# A helical minibinder against 8046_t:CDS:1

The starting design was a 94-residue minibinder modelled against 8046_t:CDS:1, a protein from Glomeromycetes. Its second helix lay across a hydrophobic patch rimmed with arginines, its third met the target's C-terminal helix, and its fourth reached both that helix and nearby loops. Nothing was measured at the bench: all structures and effects on binding were computed.

Target sequence: MNNSTTSVSTSSVAKGNEFEAKVLKTLRNMNIDCQRVRELEAHRGRRLSGGDGGVDIFGNHDEYLILVQCKNYTTAKVGVGEIDAFEGVMSRYPRNTTIGIFISSAKDGYSRPAIARGELSKYNMLLTNMLDMCQDIPGYLSRKLKDDSVAEKSRKIEEIILALDQDQKRKIEALEEKIATM

Starting binder: MDKFDKILEKLDKIERKLERRGRSRERNPDLNLDIKADQFEAFDDLSELLKNASVPELIEYALEILERFKPRNPFFRNILKQIVEHILDKLEEK

Computed backbone of the complex, before any changes:
């Protein structure tokens, strides 16, 4: 008899936990090295970061930090306020090396203003859903690996070291050389 | 000195755990949780430090990370890219 587990699995909290677990598994099948923040906190017996919350899954992919927020809404849509809150979370990290992924359970899970806010965000933010994430996330990550702005910033570092005094120039040249051989 | 040195201690711990995981053929869920939690905490501490660092400090941090850690691991490469981003942002302001 599993009476207690049946009761938990039908609650709103239990359904949200099940959704996050499915998202986690799907992300790992895409070779994203990630973990649920709640599981990290349970393992350490304490909260790990940010009193504002807003990161359900933390991970890495190549040189990017991956922050994931999940919303399991069945009737409501993700609104602009929730996108603004996610931007607040992402603002703690450098823009060019952080990707935020917002995942709704429903295919049309976002209001039009939320979609527009996500598209206009200065942060590397992808809004997707459980049905499309297997297509959307790998495509987004591939495009970011080819993003000319990162390559242009690397070239700008080299140009700027030519204008610095000799001591700083020497240190920056050492850094650029080591990065190029990574 | 205290803040960056403390972060370096966390990064050393992460590197040793990553090496231990790489040598083991067995999956170890507790080790994976430890590594990810350490990474999350170090990332937060580092991000706060870098926001307030001067360009000379940022350069020294990057050089020390390159010297002490293997940059082939994506986590340490991400750290280097964060430092480079802060350098670029601060130099562009002037």
């Amino acid at each position: 008899m599993n009476n207690s587990t049946t009761s938990v699995s039908t609650s709103s909290v239990a359904k949200g936990n099940e959704f996050e677990a499915k998202v986690l598994k799907t992300l790992r099948n895409m070779n994203i090295d990630c973990q649920r923040v709640r599981e990290l906190e349970a393992h350490r017996g304490r909260r790990l970061s940010g009193g504002d919350g807003g990161v359900d899954i933390f991970g890495n992919h190549d040189e990017y930090l991956i922050l994931v927020q999940c919303k399991n809404y069945t009737t409501a849509k993700v609104g602009v306020g929730e996108i603004d809150a996610f931007e607040g979370v992402m603002s703690r990290y450098p823009r060019n090396t952080t990707i935020g992924i917002f995942i709704s359970s429903a295919k049309d899970g976002y209001s039009r203003p939320a979609i527009a806010r996500g598209e206009l965000s200065k942060y590397n933010m992808l809004l997707t859903n459980m049905l499309d994430m297997c297509q959307d996330i790998p495509g987004y990550l591939s495009r970011k690996l080819k993003d000319d702005s990162v390559a242009e910033k690397s070239r700008k570092i080299e140009e700027i070291i030519l204008a610095l005094d000799q001591d700083q120039k020497r240190k920056i040249e050492a850094l650029e050389e080591k990065i190029a051989t990574m | 000195m205290d803040k960056f040195d403390k972060i370096l201690e966390k990064l050393d711990k992460i590197e040793r755990k990553l090496e231990r995981r790489g040598r083991s053929r067995e999956r170890n869920p507790d080790l994976n949780l430890d590594i990810k939690a350490d990474q999350f905490e170090a990332f937060d501490d580092l991000s706060e430090l870098l926001k307030n660092a001067s360009v000379p400090e940022l350069i020294e941090y990057a050089l020390e990370i390159l010297e002490r850690f293997k940059p082939r691991n994506p986590f340490f490469r991400n750290i280097l890219k964060q430092i480079v981003e802060h350098i670029l942002d601060k130099l562009e302001e002037k």

All mutations were in the binder, and each candidate was built on the best design so far, called the reference.

## The target's C-terminal helix and nearby loops

The first candidate carried p.Val84Met, at a helix 4 valine resting against target Ile157. The predicted verdict for binding was little change. Methionine met the same isoleucine, so its extra length apparently added little.

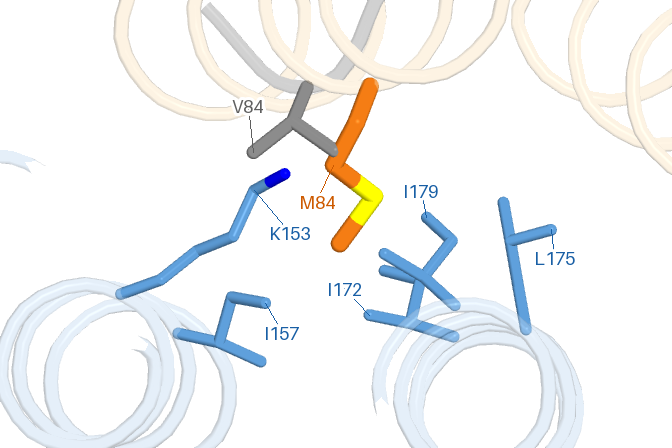
Close-up of p.Val84Met with target Lys153, Ile157 and Leu175, showing the old side chain in gray, the new in orange and target residues in blue. Here and below, any dashes link polar atoms that lie close in one sampled model; the text follows the consensus of the predictions, so the two can differ.

In helix 3, p.Leu63Phe replaced a leucine lying against target Ala174 and Leu175. Essentially no effect on affinity was expected. The ring kept Leu175 and exchanged Ala174 for Lys171, seemingly an even trade.

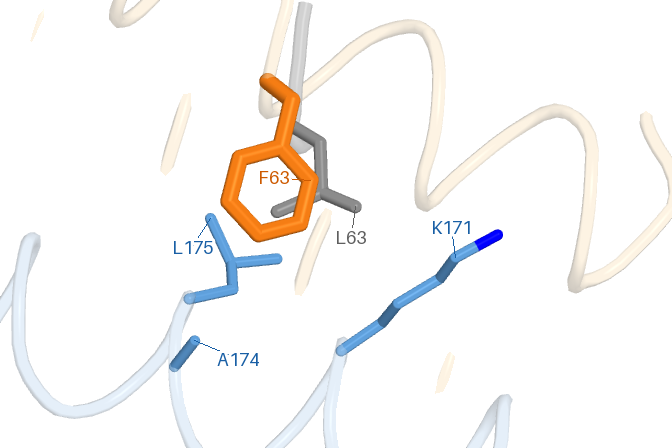
Close-up of p.Leu63Phe with target Lys171, Ala174 and Leu175.

Next, p.Glu67Asn and p.Gln82Asn altered a glutamate that grazed target Lys178 and a glutamine that leaned on target Pro94. Their predicted effect on binding was strongly favorable, and this candidate became the reference. The binder shifted: Asn67 now brushed target Gln168, Asn82 stayed on Pro94, and binder Phe40 and Ser47 picked up target Val55 and Arg92, respectively. The new seating may explain the gain, but neither mutation could be credited alone.

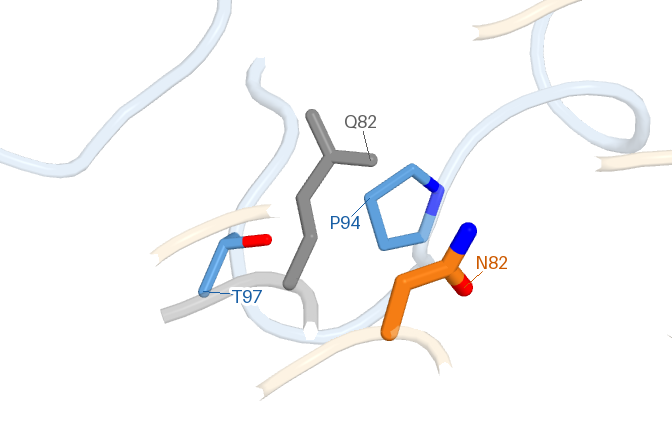
Close-up of p.Gln82Asn with target Pro94 and Thr97.

Another candidate combined p.Lys51His, at a position without a steady partner, with p.Asn78Ser, at an asparagine hydrogen-bonded to target Thr97. The mutations were predicted to spare affinity. His51 also stayed free, and Ser78 gave up the bond and only skimmed target Pro94, suggesting that the bond was dispensable here.

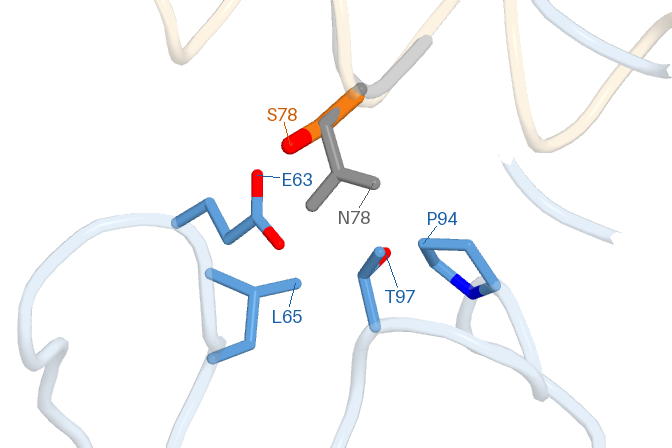
Close-up of p.Asn78Ser with target Glu63, Leu65, Pro94 and Thr97.

## The surface beneath helix 2

Binder Ala37 sat against target Leu40 and Arg44, and binder Leu88 against target Ile160. Upon p.Ala37Phe and p.Leu88Glu, the complex was predicted to form about as readily. Glu88 kept Ile160, and Phe37 extended its reach to target Glu41, Arg46 and Leu48. However, binder Glu41 lost its salt bridge to target Arg44, so gains and losses may have cancelled.

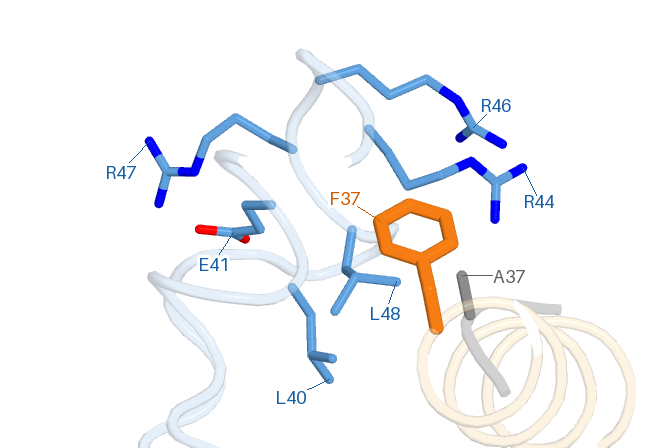
Close-up of p.Ala37Phe with target Leu40, Glu41, Arg44, Arg46 and Leu48.

At the start of helix 2, p.Asp30Ser replaced an aspartate touching target His43, and p.Asn32Gly an asparagine with no lasting contact. This variant seemed, in the model, to bind more strongly, and it became the reference. Ser30 made a backbone hydrogen bond with His43, while Gly32 remained unengaged. Further along, binder Ala37 reached target Leu48, Phe40 reached Gly51, and Glu41 bonded to the Ser49 backbone. Together, the mutations probably let the helix settle more closely.

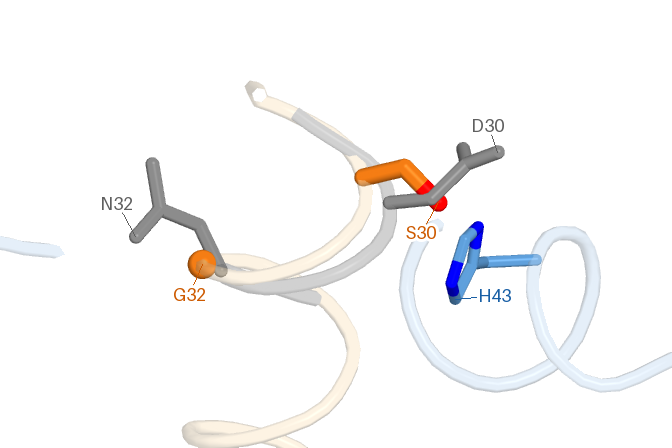
Close-up of p.Asp30Ser and p.Asn32Gly with target His43.

The pair p.Leu33Tyr and p.Phe43Tyr changed a leucine contacting target Gln35, Leu40 and His43, and a phenylalanine nestled among target Phe58, Leu65, Tyr93 and Pro94. The computed verdict for binding was impairment. Tyr33 lost Leu40 and Tyr43 lost Pro94. Added bulk or a polar hydroxyl may have fitted poorly at either site.

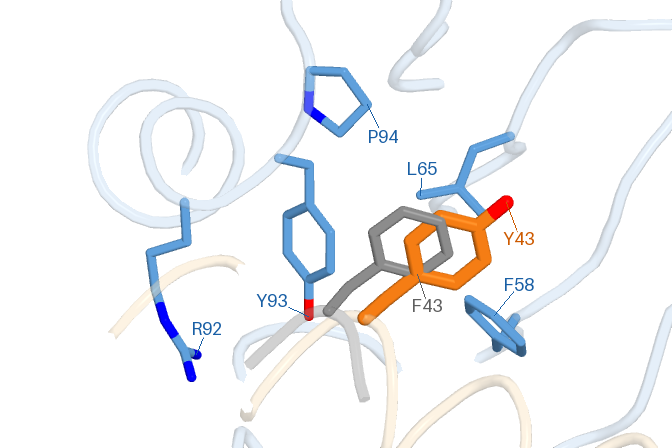
Close-up of p.Phe43Tyr with target Phe58, Leu65, Tyr93 and Pro94.

Then came p.Phe40Met with p.Glu85His. The phenylalanine had filled a site formed by target Val37, Leu48, Gly50, Gly51, Val55 and Phe58. The glutamate had touched target Pro94 and Ile157 and bonded to the backbone of Arg95 and Asn96. The expected effect on affinity was severely detrimental. Met40 lost both glycines and Val55, while His85 bonded to target Asn96 and Lys153 instead. Poorer filling of the site and loss of the backbone bonds were both plausible causes.

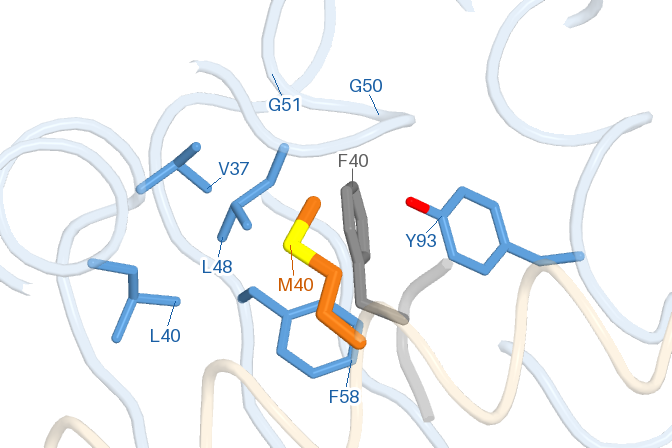
Close-up of p.Phe40Met with target Val37, Leu48, Gly50, Gly51 and Phe58.

On its own, p.Ser47Ala removed the hydroxyl from a serine beside target Arg92. The modelled effect on binding was unfavorable. Alanine still touched Arg92, so the local contacts did not explain the result, although helix 2 lost contacts elsewhere, including the bond from binder Lys36 to target Asn60.

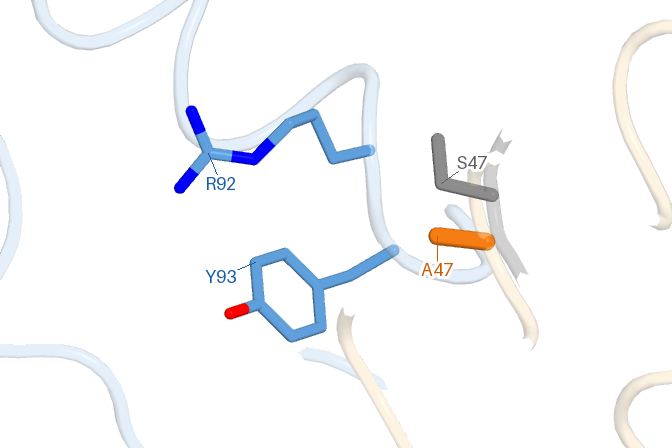
Close-up of p.Ser47Ala with target Arg92 and Tyr93.

## Polar contacts and the flanking helices

The next candidate joined p.Lys36Thr to p.Leu88Lys. Lys36 had formed a salt bridge with target Asp33 and a hydrogen bond with Asn60, its stem lying along Leu40 and Phe58. Leu88 had touched target Ile160. The mutations were predicted to compromise affinity badly. Thr36 kept only the hydrophobic contacts, and Lys88 found no stable partner. Threonine's short, uncharged side chain was a likely culprit, though Lys88 may have contributed.

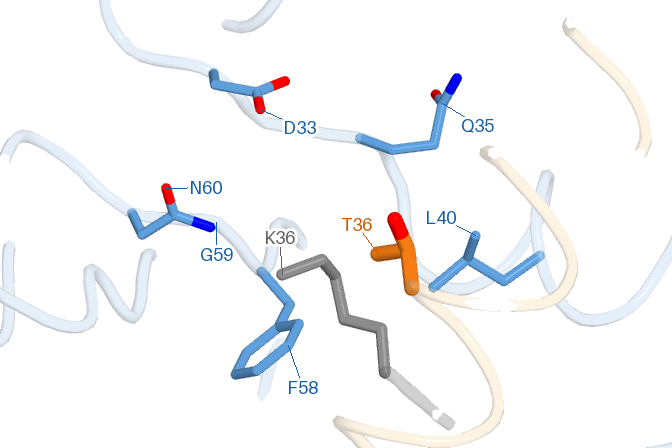
Close-up of p.Lys36Thr with target Asp33, Leu40, Phe58 and Asn60.

In helix 4, binder Arg77 made only glancing contact with target Glu63 and Glu158. Upon p.Arg77Gln, the complex was predicted to form far less readily. Gln77 merely brushed Glu158, and helix 2 loosened from target Leu48 and Ser49. Perhaps glutamine surrendered a weak charge attraction and offered nothing in return, but so small a local change hardly explained the size of the loss.

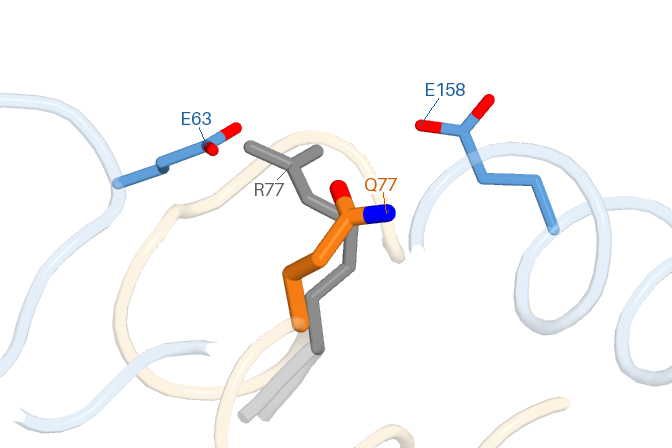
Close-up of p.Arg77Gln with target Glu63 and Glu158.

Back in helix 2, p.Asp45Thr replaced an aspartate hydrogen-bonded to target Ser49. In the model, this variant seemed to bind about as strongly as the reference. Thr45 had no steady contact, but binder Glu41 and Asp44 also engaged Ser49, which may have made the bond redundant.

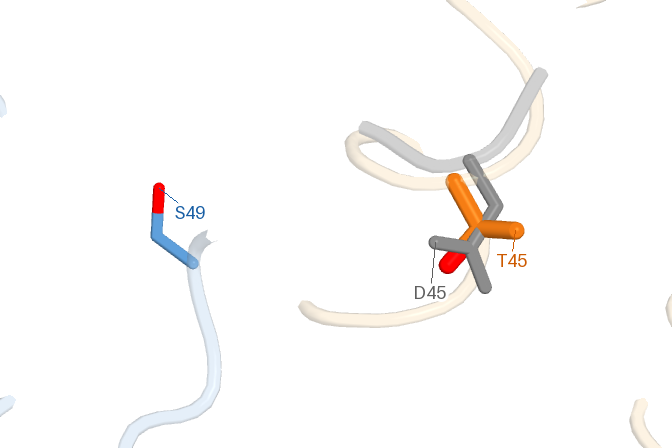
Close-up of p.Asp45Thr with target Ser49.

Tyrosines entered helices 3 and 4 through p.Ala62Tyr and p.Leu88Tyr, where alanine had grazed target Leu164 and leucine had met Ile160. The predicted verdict was weaker binding. Tyr62 hydrogen-bonded to target Glu158 and Tyr88 to Lys153, but the binder moved, and helix 2 lost contacts with target His43, Leu48 and Gly51. The rings may have won their bonds at the expense of the overall fit.

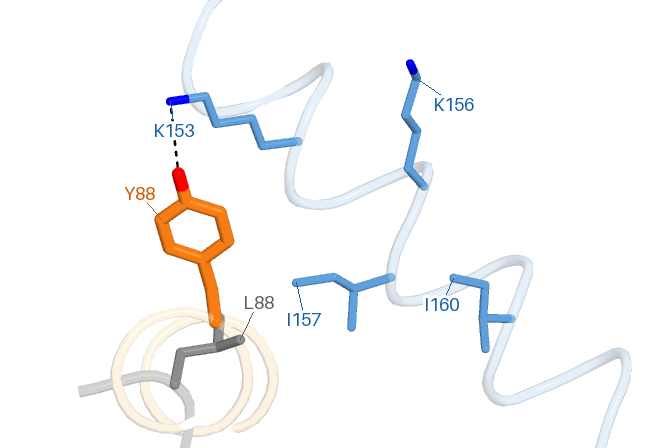
Close-up of p.Leu88Tyr with target Lys153, Lys156, Ile157 and Ile160.

With p.Asn78Arg, the change fell on an asparagine that bonded to target Thr97 and the Glu63 backbone. The expected effect on affinity was detrimental. Arg78 reached the target's Asp62 backbone and Leu65, while binder Lys36 lost its bond to target Asn60. Since serine had been tolerated, arginine's size or charge was a likelier problem than the missing Thr97 bond.

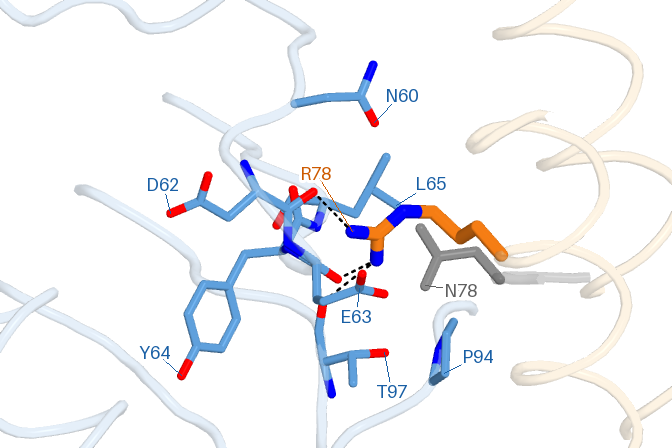
Close-up of p.Asn78Arg with target Asp62, Glu63, Leu65 and Thr97.

The mutation p.Lys36Thr returned, now with p.Asp89Gln. The lysine had engaged target Asp33 and Asn60, and the aspartate had formed a salt bridge with target Arg95. The computed effect on binding was strongly unfavorable. Thr36 rested on target Gln35, Leu40 and Phe58 without its polar bonds, and Gln89 made no lasting contact. A second large loss involving Thr36 pointed toward the lysine's importance, although that mutation was never tried alone.

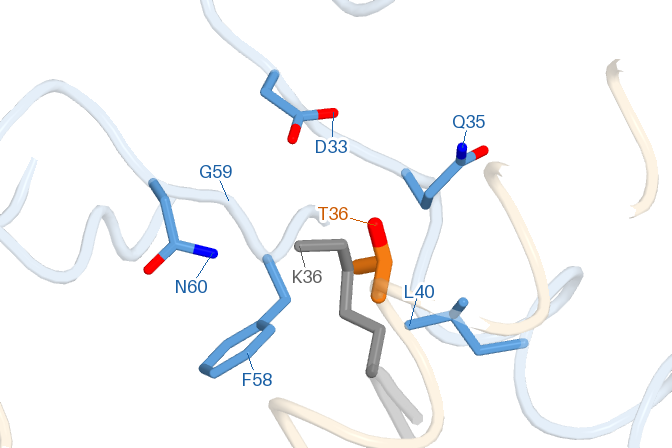
Close-up of p.Lys36Thr with target Asp33, Gln35, Leu40, Phe58 and Asn60.

Another candidate, p.Arg77Tyr, replaced the arginine that lightly touched target Glu63 and Glu158. The mutation was predicted to boost affinity, and this design became the reference. Tyr77 lay against target Lys153 and Ile157, and helix 3 rearranged its contacts around target Leu164 and Asp165. Positive charge was evidently not essential here: the ring probably supplied hydrophobic packing that glutamine could not.

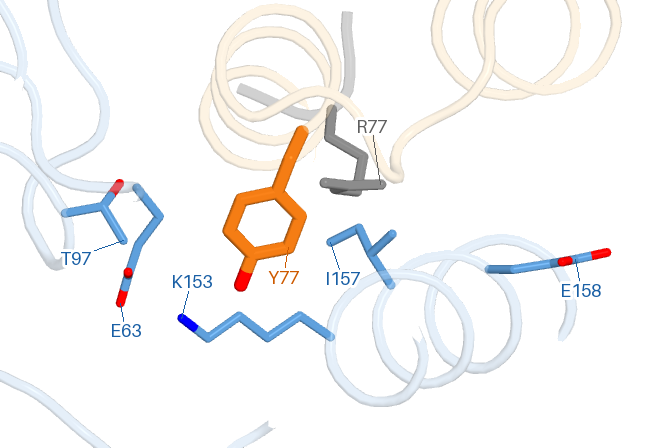
Close-up of p.Arg77Tyr with target Glu63, Lys153, Ile157 and Glu158.

## The interface as a whole

The best design carried p.Asp30Ser, p.Asn32Gly, p.Glu67Asn, p.Arg77Tyr and p.Gln82Asn. It was predicted to bind far better than the start, with a confidently modelled interface.

Final binder: MDKFDKILEKLDKIERKLERRGRSRERNPSLGLDIKADQFEAFDDLSELLKNASVPELIEYALEILNRFKPRNPFFYNILKNIVEHILDKLEEK

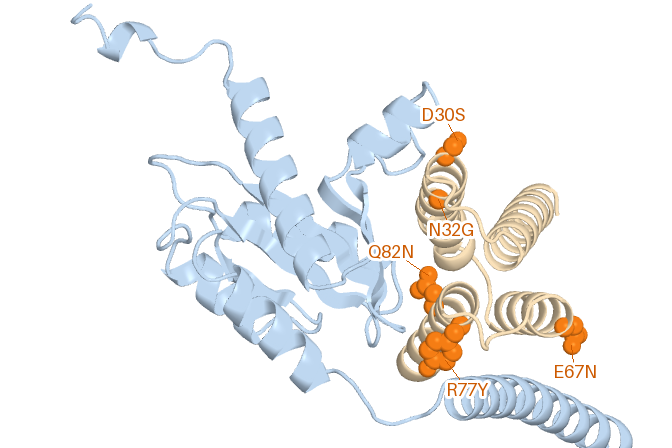
The final complex, with the target in pale blue, the binder in pale orange and the side chains that differ from the start as orange spheres.

The predictions favored a closely seated helix 2, with phenylalanines at binder positions 40 and 43 covering the surface around target Phe58, leucine at 33, serine at 47, and lysine at 36 reaching target Asp33 and Asn60. Binder acids Asp34, Asp38, Glu41 and Asp44 complemented target Arg44, Arg46 and Arg92, though they were not mutated. Small residues at 30 and 32 were favored as a pair, as were asparagines at 67 and 82.

In helix 4, the predictions favored tyrosine at 77 against target Ile157, a compact polar residue at 78, and probably acids at 85 and 89 facing the loop around target Arg95. They argued against glutamine at 77, arginine at 78 and alanine at 47. Less directly, because these came in pairs, they disfavored threonine at 36, methionine at 40, and tyrosines at 33, 43, 62 and 88. Above all, they favored additions that left helix 2 seated on the target.